Side-chain replacements in a minibinder against a bacterial acyl-CoA dehydrogenase

The target was a bacterial acyl-CoA dehydrogenase.

Target sequence: MIGEPGEGFKIAMSAIDQGRFTVAAGACGLIRACLEASVKYCHERQAFGQEIGRFQLVQQMIAKMVRGYETSRLLVFRAAELKNRGIRNTRETSLAKWHACDCAFEAANDAVQIHGAYGYSNEYPVERYLRNARGAVIYEGTREIHTILQAEYALGYRVDKPLRCPQPPAQGYEAVAARG

Starting minibinder: MRDLRDLDPEEALELARRALEQFGDEAFRFDDILTVAGIIDNPDDDGRVYFVMAYVDADTREVRDAEAFLLEENDR

A model of the two together, with the target as the first chain:
Amino acid sequence: MIGEPGEGFKIAMSAIDQGRFTVAAGACGLIRACLEASVKYCHERQAFGQEIGRFQLVQQMIAKMVRGYETSRLLVFRAAELKNRGIRNTRETSLAKWHACDCAFEAANDAVQIHGAYGYSNEYPVERYLRNARGAVIYEGTREIHTILQAEYALGYRVDKPLRCPQPPAQGYEAVAARG
Amino acid sequence: MRDLRDLDPEEALELARRALEQFGDEAFRFDDILTVAGIIDNPDDDGRVYFVMAYVDADTREVRDAEAFLLEENDR
């Protein structure tokens, strides 16, 4: 795993939250890579006299990649927004990691399907993307751990403590409404 | 995606300020795909702050695409 948190994010997150956030962002990149490879292949490969991108079953897989990317990046953005404000974002980061990694796994599976359904080439990296996507579902908390976390937040069984941060007092004195 | 480099504005903040000065902030690698995420303060004085994600080919180190999300803006 490359990288460590940059200076702009260091103060606002625990090490576990930082790892989950970073994996979620990486999953967005993996979804994009699957989509890029699939779109390129859809234009390069012909079957039955037309580009395979003209077949609606292929278009469905492409659309699912688009949806997964768009929803995942917004969840990552929400977690980043809270991180920038110095607000504890464990719930949002967990949700982003869970969703983005699931979408990346699905995108990688569909990318392999698109490439395998209409031809062969060892020059396409999608099989490696699938192996990495499976790892991402496990790393930094399994899918099962994140589903439990989200349920605990929604049920009120889990409450975050304020982050330790040398910032102006931001919340306690303003009577900020608690979210459940 | 018609063009994965559907950049703007400002060429996605100059390819996420050249992937946060070459792989600072938070970076995660899947095989040859490196995603770099971080914060950019807009250099103009209007107080804009962006969250960025840049998508980098880890083998060639080329920043292939980037996107920016506005987080803060001056009150005006």
């Amino acid at each position: 795993m490359i990288g460590e948190p940059g200076e702009g994010f260091k103060i606002a997150m625990s090490a576990i939250d930082q790892g989950r956030f970073t994996v979620a962002a990486g999953a967005c990149g993996l979804i994009r890579a699957c989509l890029e490879a699939s779109v390129k292949y859809c234009h390069e490969r012909q079957a039955f006299g037309q580009e395979i991108g003209r077949f609606q079953l292929v278009q469905q897989m492409i659309a699912k990649m688009v949806r997964g990317y768009e929803t995942s990046r917004l969840l990552v953005f929400r977690a980043a927004e809270l991180k920038n404000r110095g607000i504890r974002n464990t719930r949002e980061t967990s949700l982003a990691k869970w969703h983005a990694c699931d979408c990346a796994f699905e995108a990688a599976n569909d990318a392999v399907q698109i490439h395998g359904a209409y031809g062969y080439s060892n020059e396409y990296p999608v099989e490696r993307y699938l192996r990495n996507a499976r790892g991402a579902v496990i790393y930094e908390g399994t899918r099962e751990i994140h589903t439990i976390l989200q349920a605990e937040y929604a049920l009120g069984y889990r409450v975050d403590k304020p982050l330790r941060c040398p910032q102006p007092p931001a919340q306690g004195y303003e009577a900020v409404a608690a979210r459940g | 995606m018609r063009d994965l480099r559907d950049l703007d504005p400002e060429e996605a903040l100059e390819l996420a300020r050249r992937a946060l000065e070459q792989f600072g902030d938070e970076a995660f690698r899947f095989d040859d795909i490196l995603t770099v995420a971080g914060i950019i303060d807009n250099p103009d004085d209007d107080g804009r702050v962006y969250f960025v994600m840049a998508y980098v080919d880890a083998d060639t180190r080329e920043v292939r695409d980037a996107e920016a999300f506005l987080l803060e803006e001056n009150d005006r």

All structures and changes in binding described here were computed, and none was checked by experiment.

The first variant, F28E+R48D, was predicted to boost binding over the starting design. Both replacements lay in binder loops. Glu28 rested against the target's Thr22, Val23 and Gly26, as Phe28 had, while position 48 made no lasting contact with either side chain. The methylene groups of glutamate can cover a surface while its charged tip stays in water, which may have suited this site, but neither replacement could be credited alone. The variant became the incumbent, the best design so far and the basis for further changes.

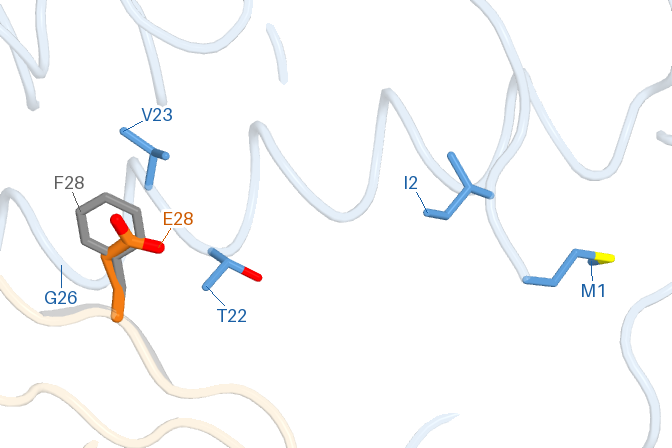
F28E beside the target's Thr22, Val23 and Gly26, with the old side chain in gray, the new one in orange and target residues in blue. Dashes in these pictures mark polar contacts in a single prediction; the discussion ignores those that don't recur across predictions.

With I39V+Y55A, predicted affinity fell sharply, and no reliable binding arrangement emerged. Ile39, in the binder's second strand, had only grazed the target's Asn84, whereas Tyr55, in the third, had lain against the target's Gly29 and Arg32. Glycine leaves room for a ring to approach a helix closely, and alanine could not fill that space, so losing the tyrosine was the likelier cause.

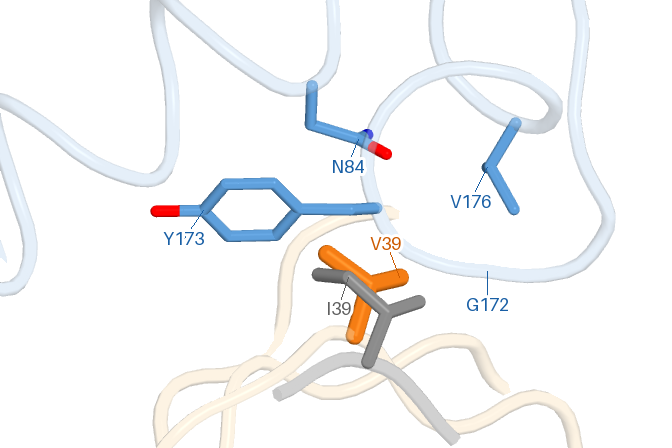
I39V overlaid on the incumbent's pose, near the target's Asn84.

E28I+V49T+F51L was predicted to diminish binding greatly and also gave no dependable pose. Two of the replacements lay in the third strand, where Val49 had just reached the target's Asn84 and Phe51 had nestled among the target's Phe21, Val76, Phe77 and Ala80. Leucine may have filled this hydrophobic patch less well than a flat ring, although the loop replacement at 28 could also have contributed.

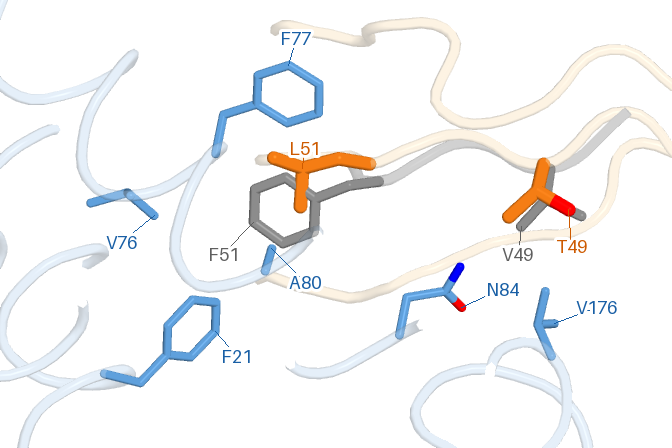
F51L and V49T overlaid on the incumbent's pose, with the target's Phe21, Val76, Phe77, Ala80 and Asn84.

I39M left predicted affinity essentially unchanged. The longer, flexible methionine packed against the target's Ala80 and Asn84, but the binder's Leu4 lost its contacts with the target's Arg32 and Leu35. Gain and loss may have cancelled, and the incumbent stayed.

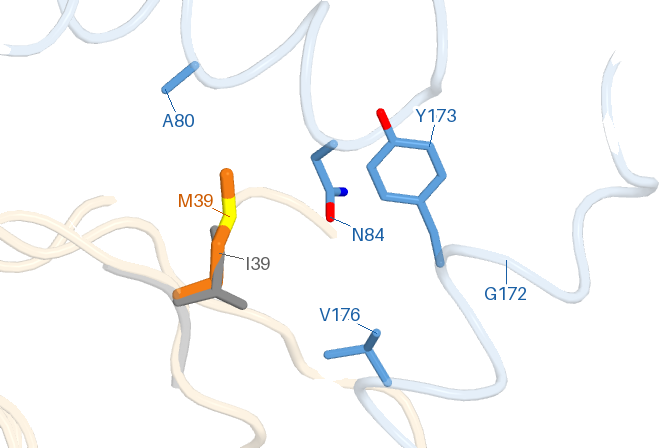
I39M near the target's Ala80 and Asn84.

The modelled interface deteriorated with V49H+M53L+L71H. His49 made no stable contact, and Leu53, in the third strand, met the target's Phe77 instead of Ala25 and Arg73. In the fourth strand, His71 hydrogen-bonded to the target's Glu81 but gave up the leucine's contacts with Phe77 and Asn84. The binder shifted, drawing its Phe51 away from the target's Phe21 and Val76. New polar contacts apparently did not repay the disturbed hydrophobic packing.

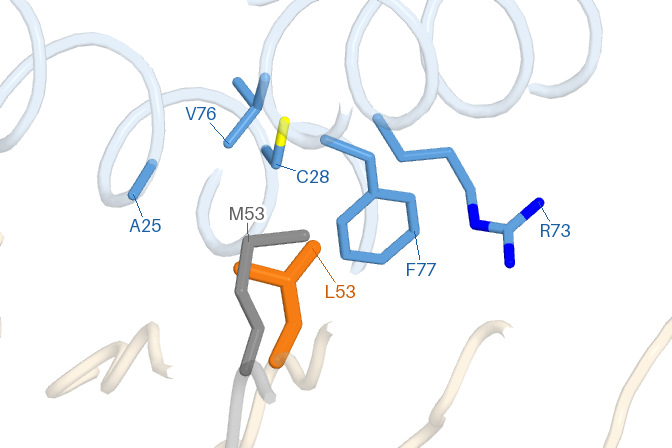
M53L among the target's Ala25, Cys28, Arg73, Val76 and Phe77.

For M1V+F30K, the predicted effect was strongly negative, with no credible complex. The binder's terminal Met1 had only brushed the target's Glu36, but its loop residue Phe30 had been surrounded by the target's Gly26, Leu30, Asn132, Ala136 and Tyr139. Putting a charged lysine in this largely nonpolar pocket was probably the more costly change.

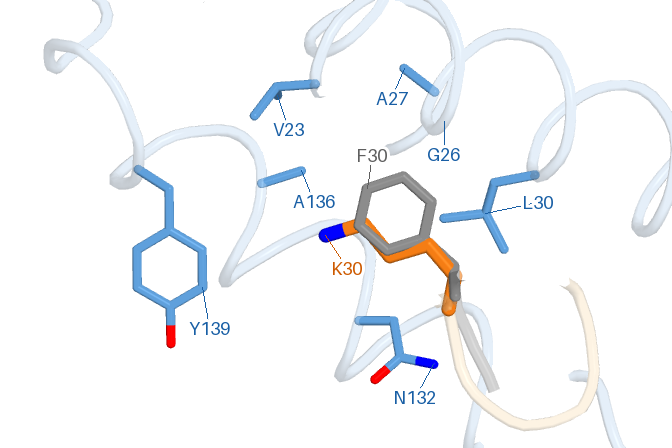
F30K amid the target's Gly26, Leu30, Asn132, Ala136 and Tyr139.

Predicted affinity decreased with P9R+E28V. Position 9, in the binder's helix, stayed clear of the target. The short, branched Val28 kept the contact with the target's Thr22 but lost Val23 and Gly26, suggesting insufficient reach, though an indirect effect of removing proline remained possible.

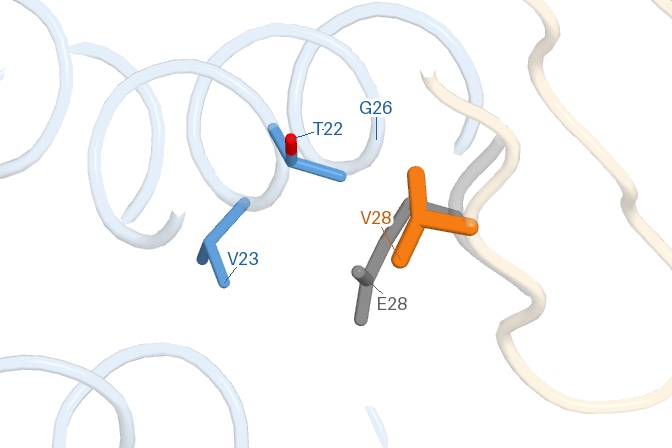
E28V beside the target's Thr22, Val23 and Gly26.

E26P+Y55T was predicted to diminish binding severely, and the model found no convincing placement. Glu26, in the binder's helix, had hydrogen-bonded to the target's Gln18 and Thr22. Proline cannot make those side-chain bonds and tends to distort helices, while threonine at 55 lacked a ring to cover the target's Gly29 and Arg32. Either loss could have explained the result.

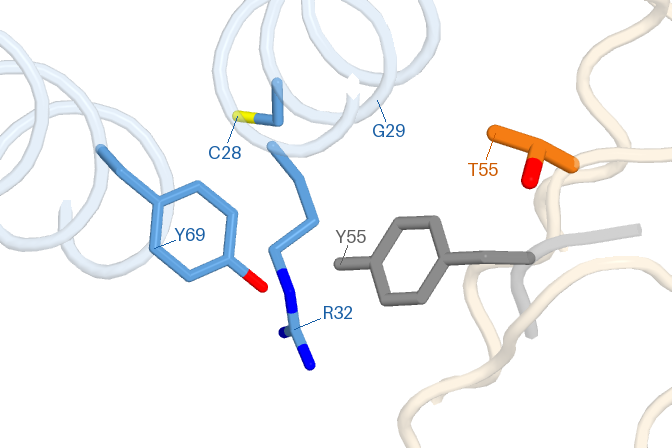
Y55T near the target's Gly29, Arg32 and Tyr69.

With E28F+V49T+Y55W, the modelled interface deteriorated markedly. The restored Phe28 touched the target's Thr22 and Val23 but not Gly26, and Thr49 made no lasting contact. Trp55 kept the tyrosine's partners, the target's Gly29 and Arg32. Elsewhere, the binder's Asp31 lost its packing on the target's Arg128 and Tyr129 and its backbone hydrogen bond to Asn132. The bulkier rings may have unsettled that loop, but their effects were not separated.

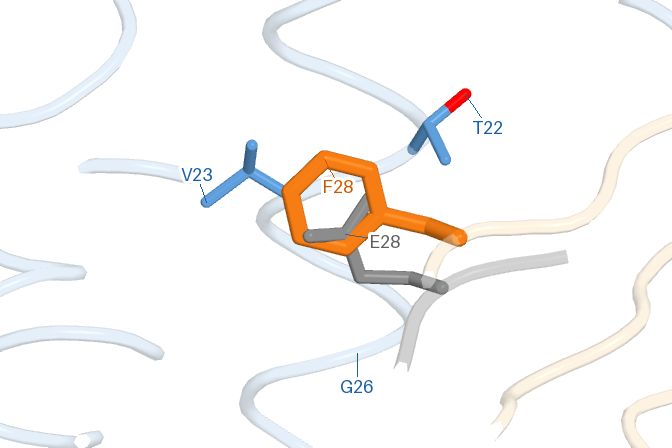
E28F beside the target's Thr22, Val23 and Gly26.

Predicted affinity rose with I40V. Neither side chain at this second-strand position contacted the target steadily. Nearby, the binder's Thr35, Ala37 and Met53 gained contacts with the target's Gly29, Phe21 and Cys28, respectively, while its Leu4 and Glu28 lost some packing. Removing a methylene group perhaps let the sheet settle differently, though the contacts gave no direct explanation. This variant became the incumbent.

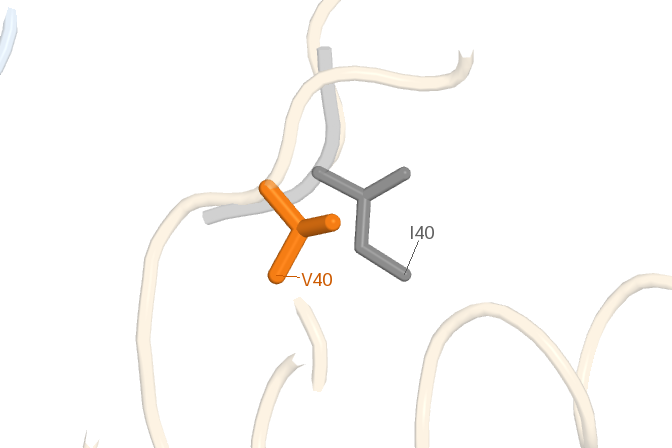
I40V, with no target residue close enough to be drawn.

The predicted effect of D31A was neutral. In this binder loop, alanine gave up the salt bridge to the target's Arg128, packed on Tyr129 and preserved the backbone hydrogen bond to Asn132. The salt bridge thus seemed dispensable, as those competing with water often are. The incumbent retained Asp31.

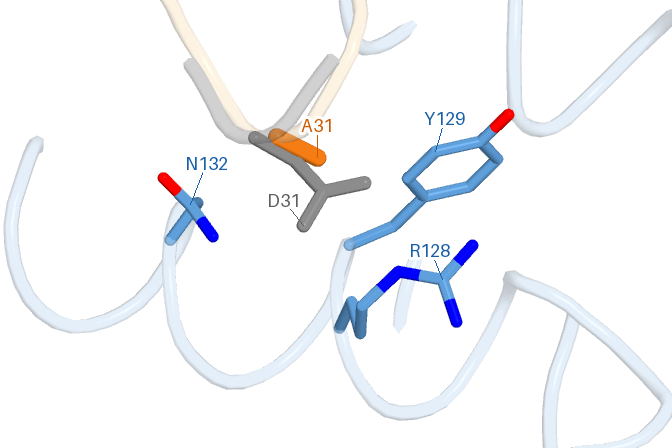
D31A with the target's Arg128, Tyr129 and Asn132.

Predicted affinity fell steeply with T35V. Thr35, in the second strand, had sat against the target's Ala25 and Gly29, whereas valine met Thr22 and Gly26. The binder's Ile33 also parted from the target's Tyr129, and its Glu67 stopped packing on Arg73. Valine resembles threonine in shape but has a methyl in place of the hydroxyl, so this close-fitting site appeared sensitive to even a modest chemical change.

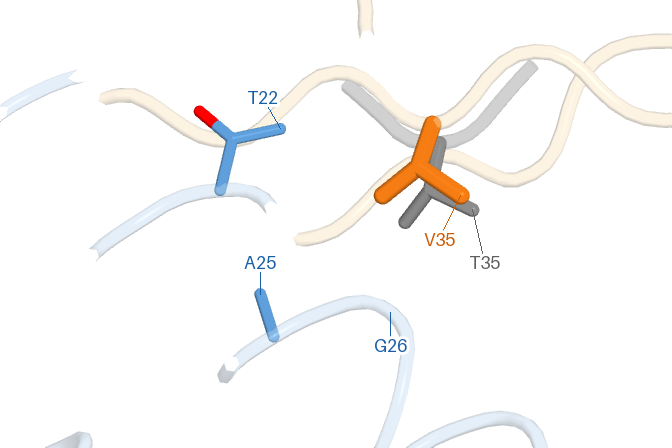
T35V near the target's Thr22, Ala25 and Gly26, with the old binder overlaid on the new pose.

The modelled interface improved with I33L+I39M+V49T. In the second strand, Leu33 kept the target's Leu30 and Ala33 while releasing Tyr129, and Met39 extended beyond Ala80 and Asn84 to reach Phe77 and Glu81. Thr49 made no persistent contact. Salt bridges formed from the binder's Arg2 and Glu26 to the target's Glu81 and Lys83, respectively. Methionine's reach may have helped, but I39M alone had been neutral in an earlier background, so the gain belonged to the combination. All three replacements entered the incumbent.

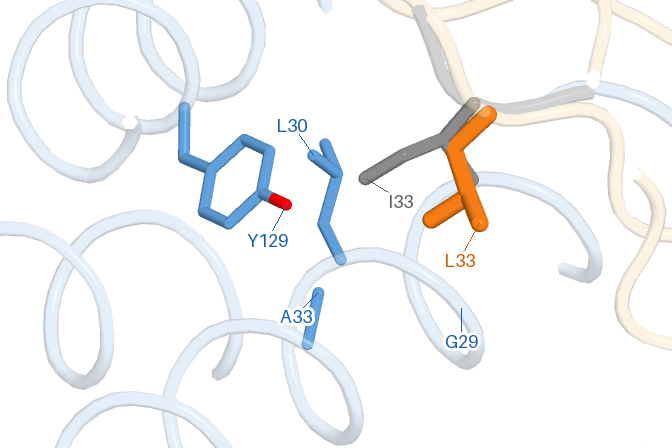
I33L with the target's Leu30, Ala33 and Tyr129.

F30Y+A37V was predicted to diminish binding substantially. Tyr30 kept the phenylalanine's neighbors in the target pocket, and Val37, in the second strand, added the target's Ala25 to the existing contact with Phe21. However, the binder's Met39 and Phe51 lost the target's Phe77 and Val76, respectively. A buried hydroxyl at 30 or crowding at 37 could have been responsible.

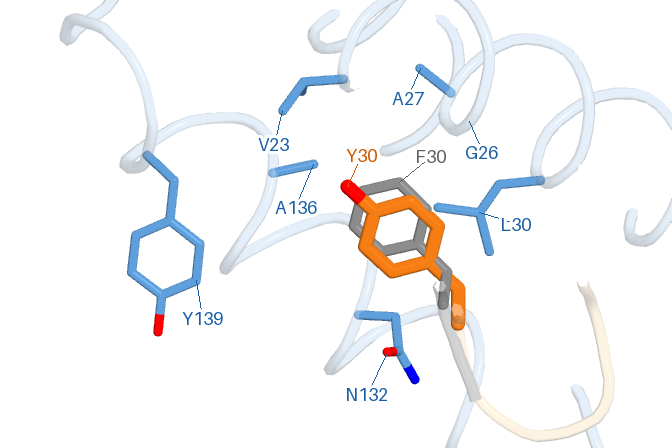
F30Y amid the target's Gly26, Leu30, Asn132 and Ala136.

With F30Q alone, predicted affinity decreased greatly. Glutamine still touched the target's Gly26, Leu30 and Asn132 but missed Ala136, and the binder's Arg2 lost its salt bridge to the target's Glu81. This single replacement suggested that the pocket was better filled by a nonpolar ring, consistent with the lysine and tyrosine variants.

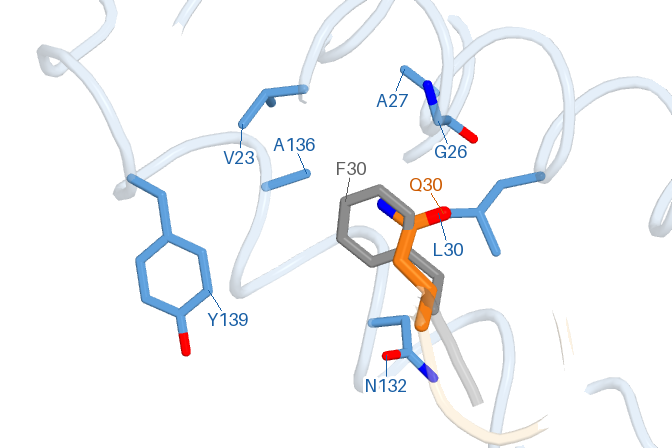
F30Q in the pocket lined by the target's Gly26, Leu30, Asn132 and Ala136.

D31E+M53K had a strongly negative predicted effect and yielded no trustworthy pose. The binder's Met53 had packed on the target's Cys28 and Arg73, so lysine would have brought a positive charge close to that arginine. Repulsion was a plausible cause, although lengthening Asp31 might also have disturbed its loop beside the target's Arg128 and Asn132.

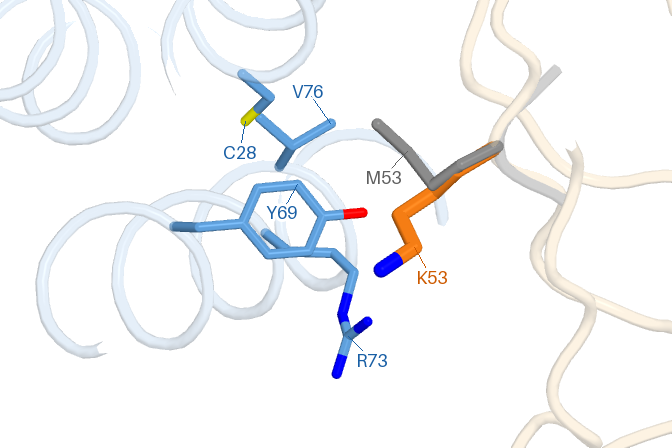
M53K overlaid on the incumbent's pose, near the target's Cys28 and Arg73.

The best design overall carried F28E+I33L+I39M+I40V+R48D+V49T. Its predicted affinity had risen far above that of the starting design, and its interface was modelled with confidence.

Final minibinder: MRDLRDLDPEEALELARRALEQFGDEAERFDDLLTVAGMVDNPDDDGDTYFVMAYVDADTREVRDAEAFLLEENDR

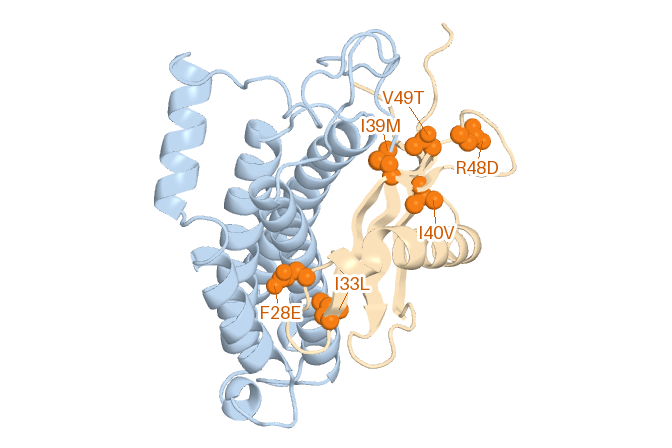
The final complex, with the target in pale blue, the binder in pale orange and the side chains that differ from the start as orange spheres.

Overall, the predictions favored a binder whose sheet and adjoining loop fitted closely against the target's helices. The clearest preferences were for Phe30 in the pocket formed by the target's Gly26, Leu30, Asn132 and Ala136, and for Thr35 over the target's Ala25 and Gly29. Evidence from combined replacements also supported aromatic Phe51 by the target's Val76, Phe77 and Ala80, Tyr55 over its Gly29 and Arg32, and uncharged Met53 by its Cys28 and Arg73. The binder's Leu33, Met39 and Leu71 supplied further nonpolar packing, and the slightly smaller Val40 helped without touching the target.

Around this core, the favored design used glutamate at 28 and acidic groups facing basic ones: binder Glu26 toward target Lys83, and binder Asp65 and Glu67 toward target Arg32, with Glu67 also reaching Arg73. The salt bridge from binder Asp31 appeared optional. The predictions argued against polar or charged side chains at 30 and valine at 35 and, less directly, against shrinking the rings at 51 and 55, proline at 26, bulk at 37 and positive charge at 53.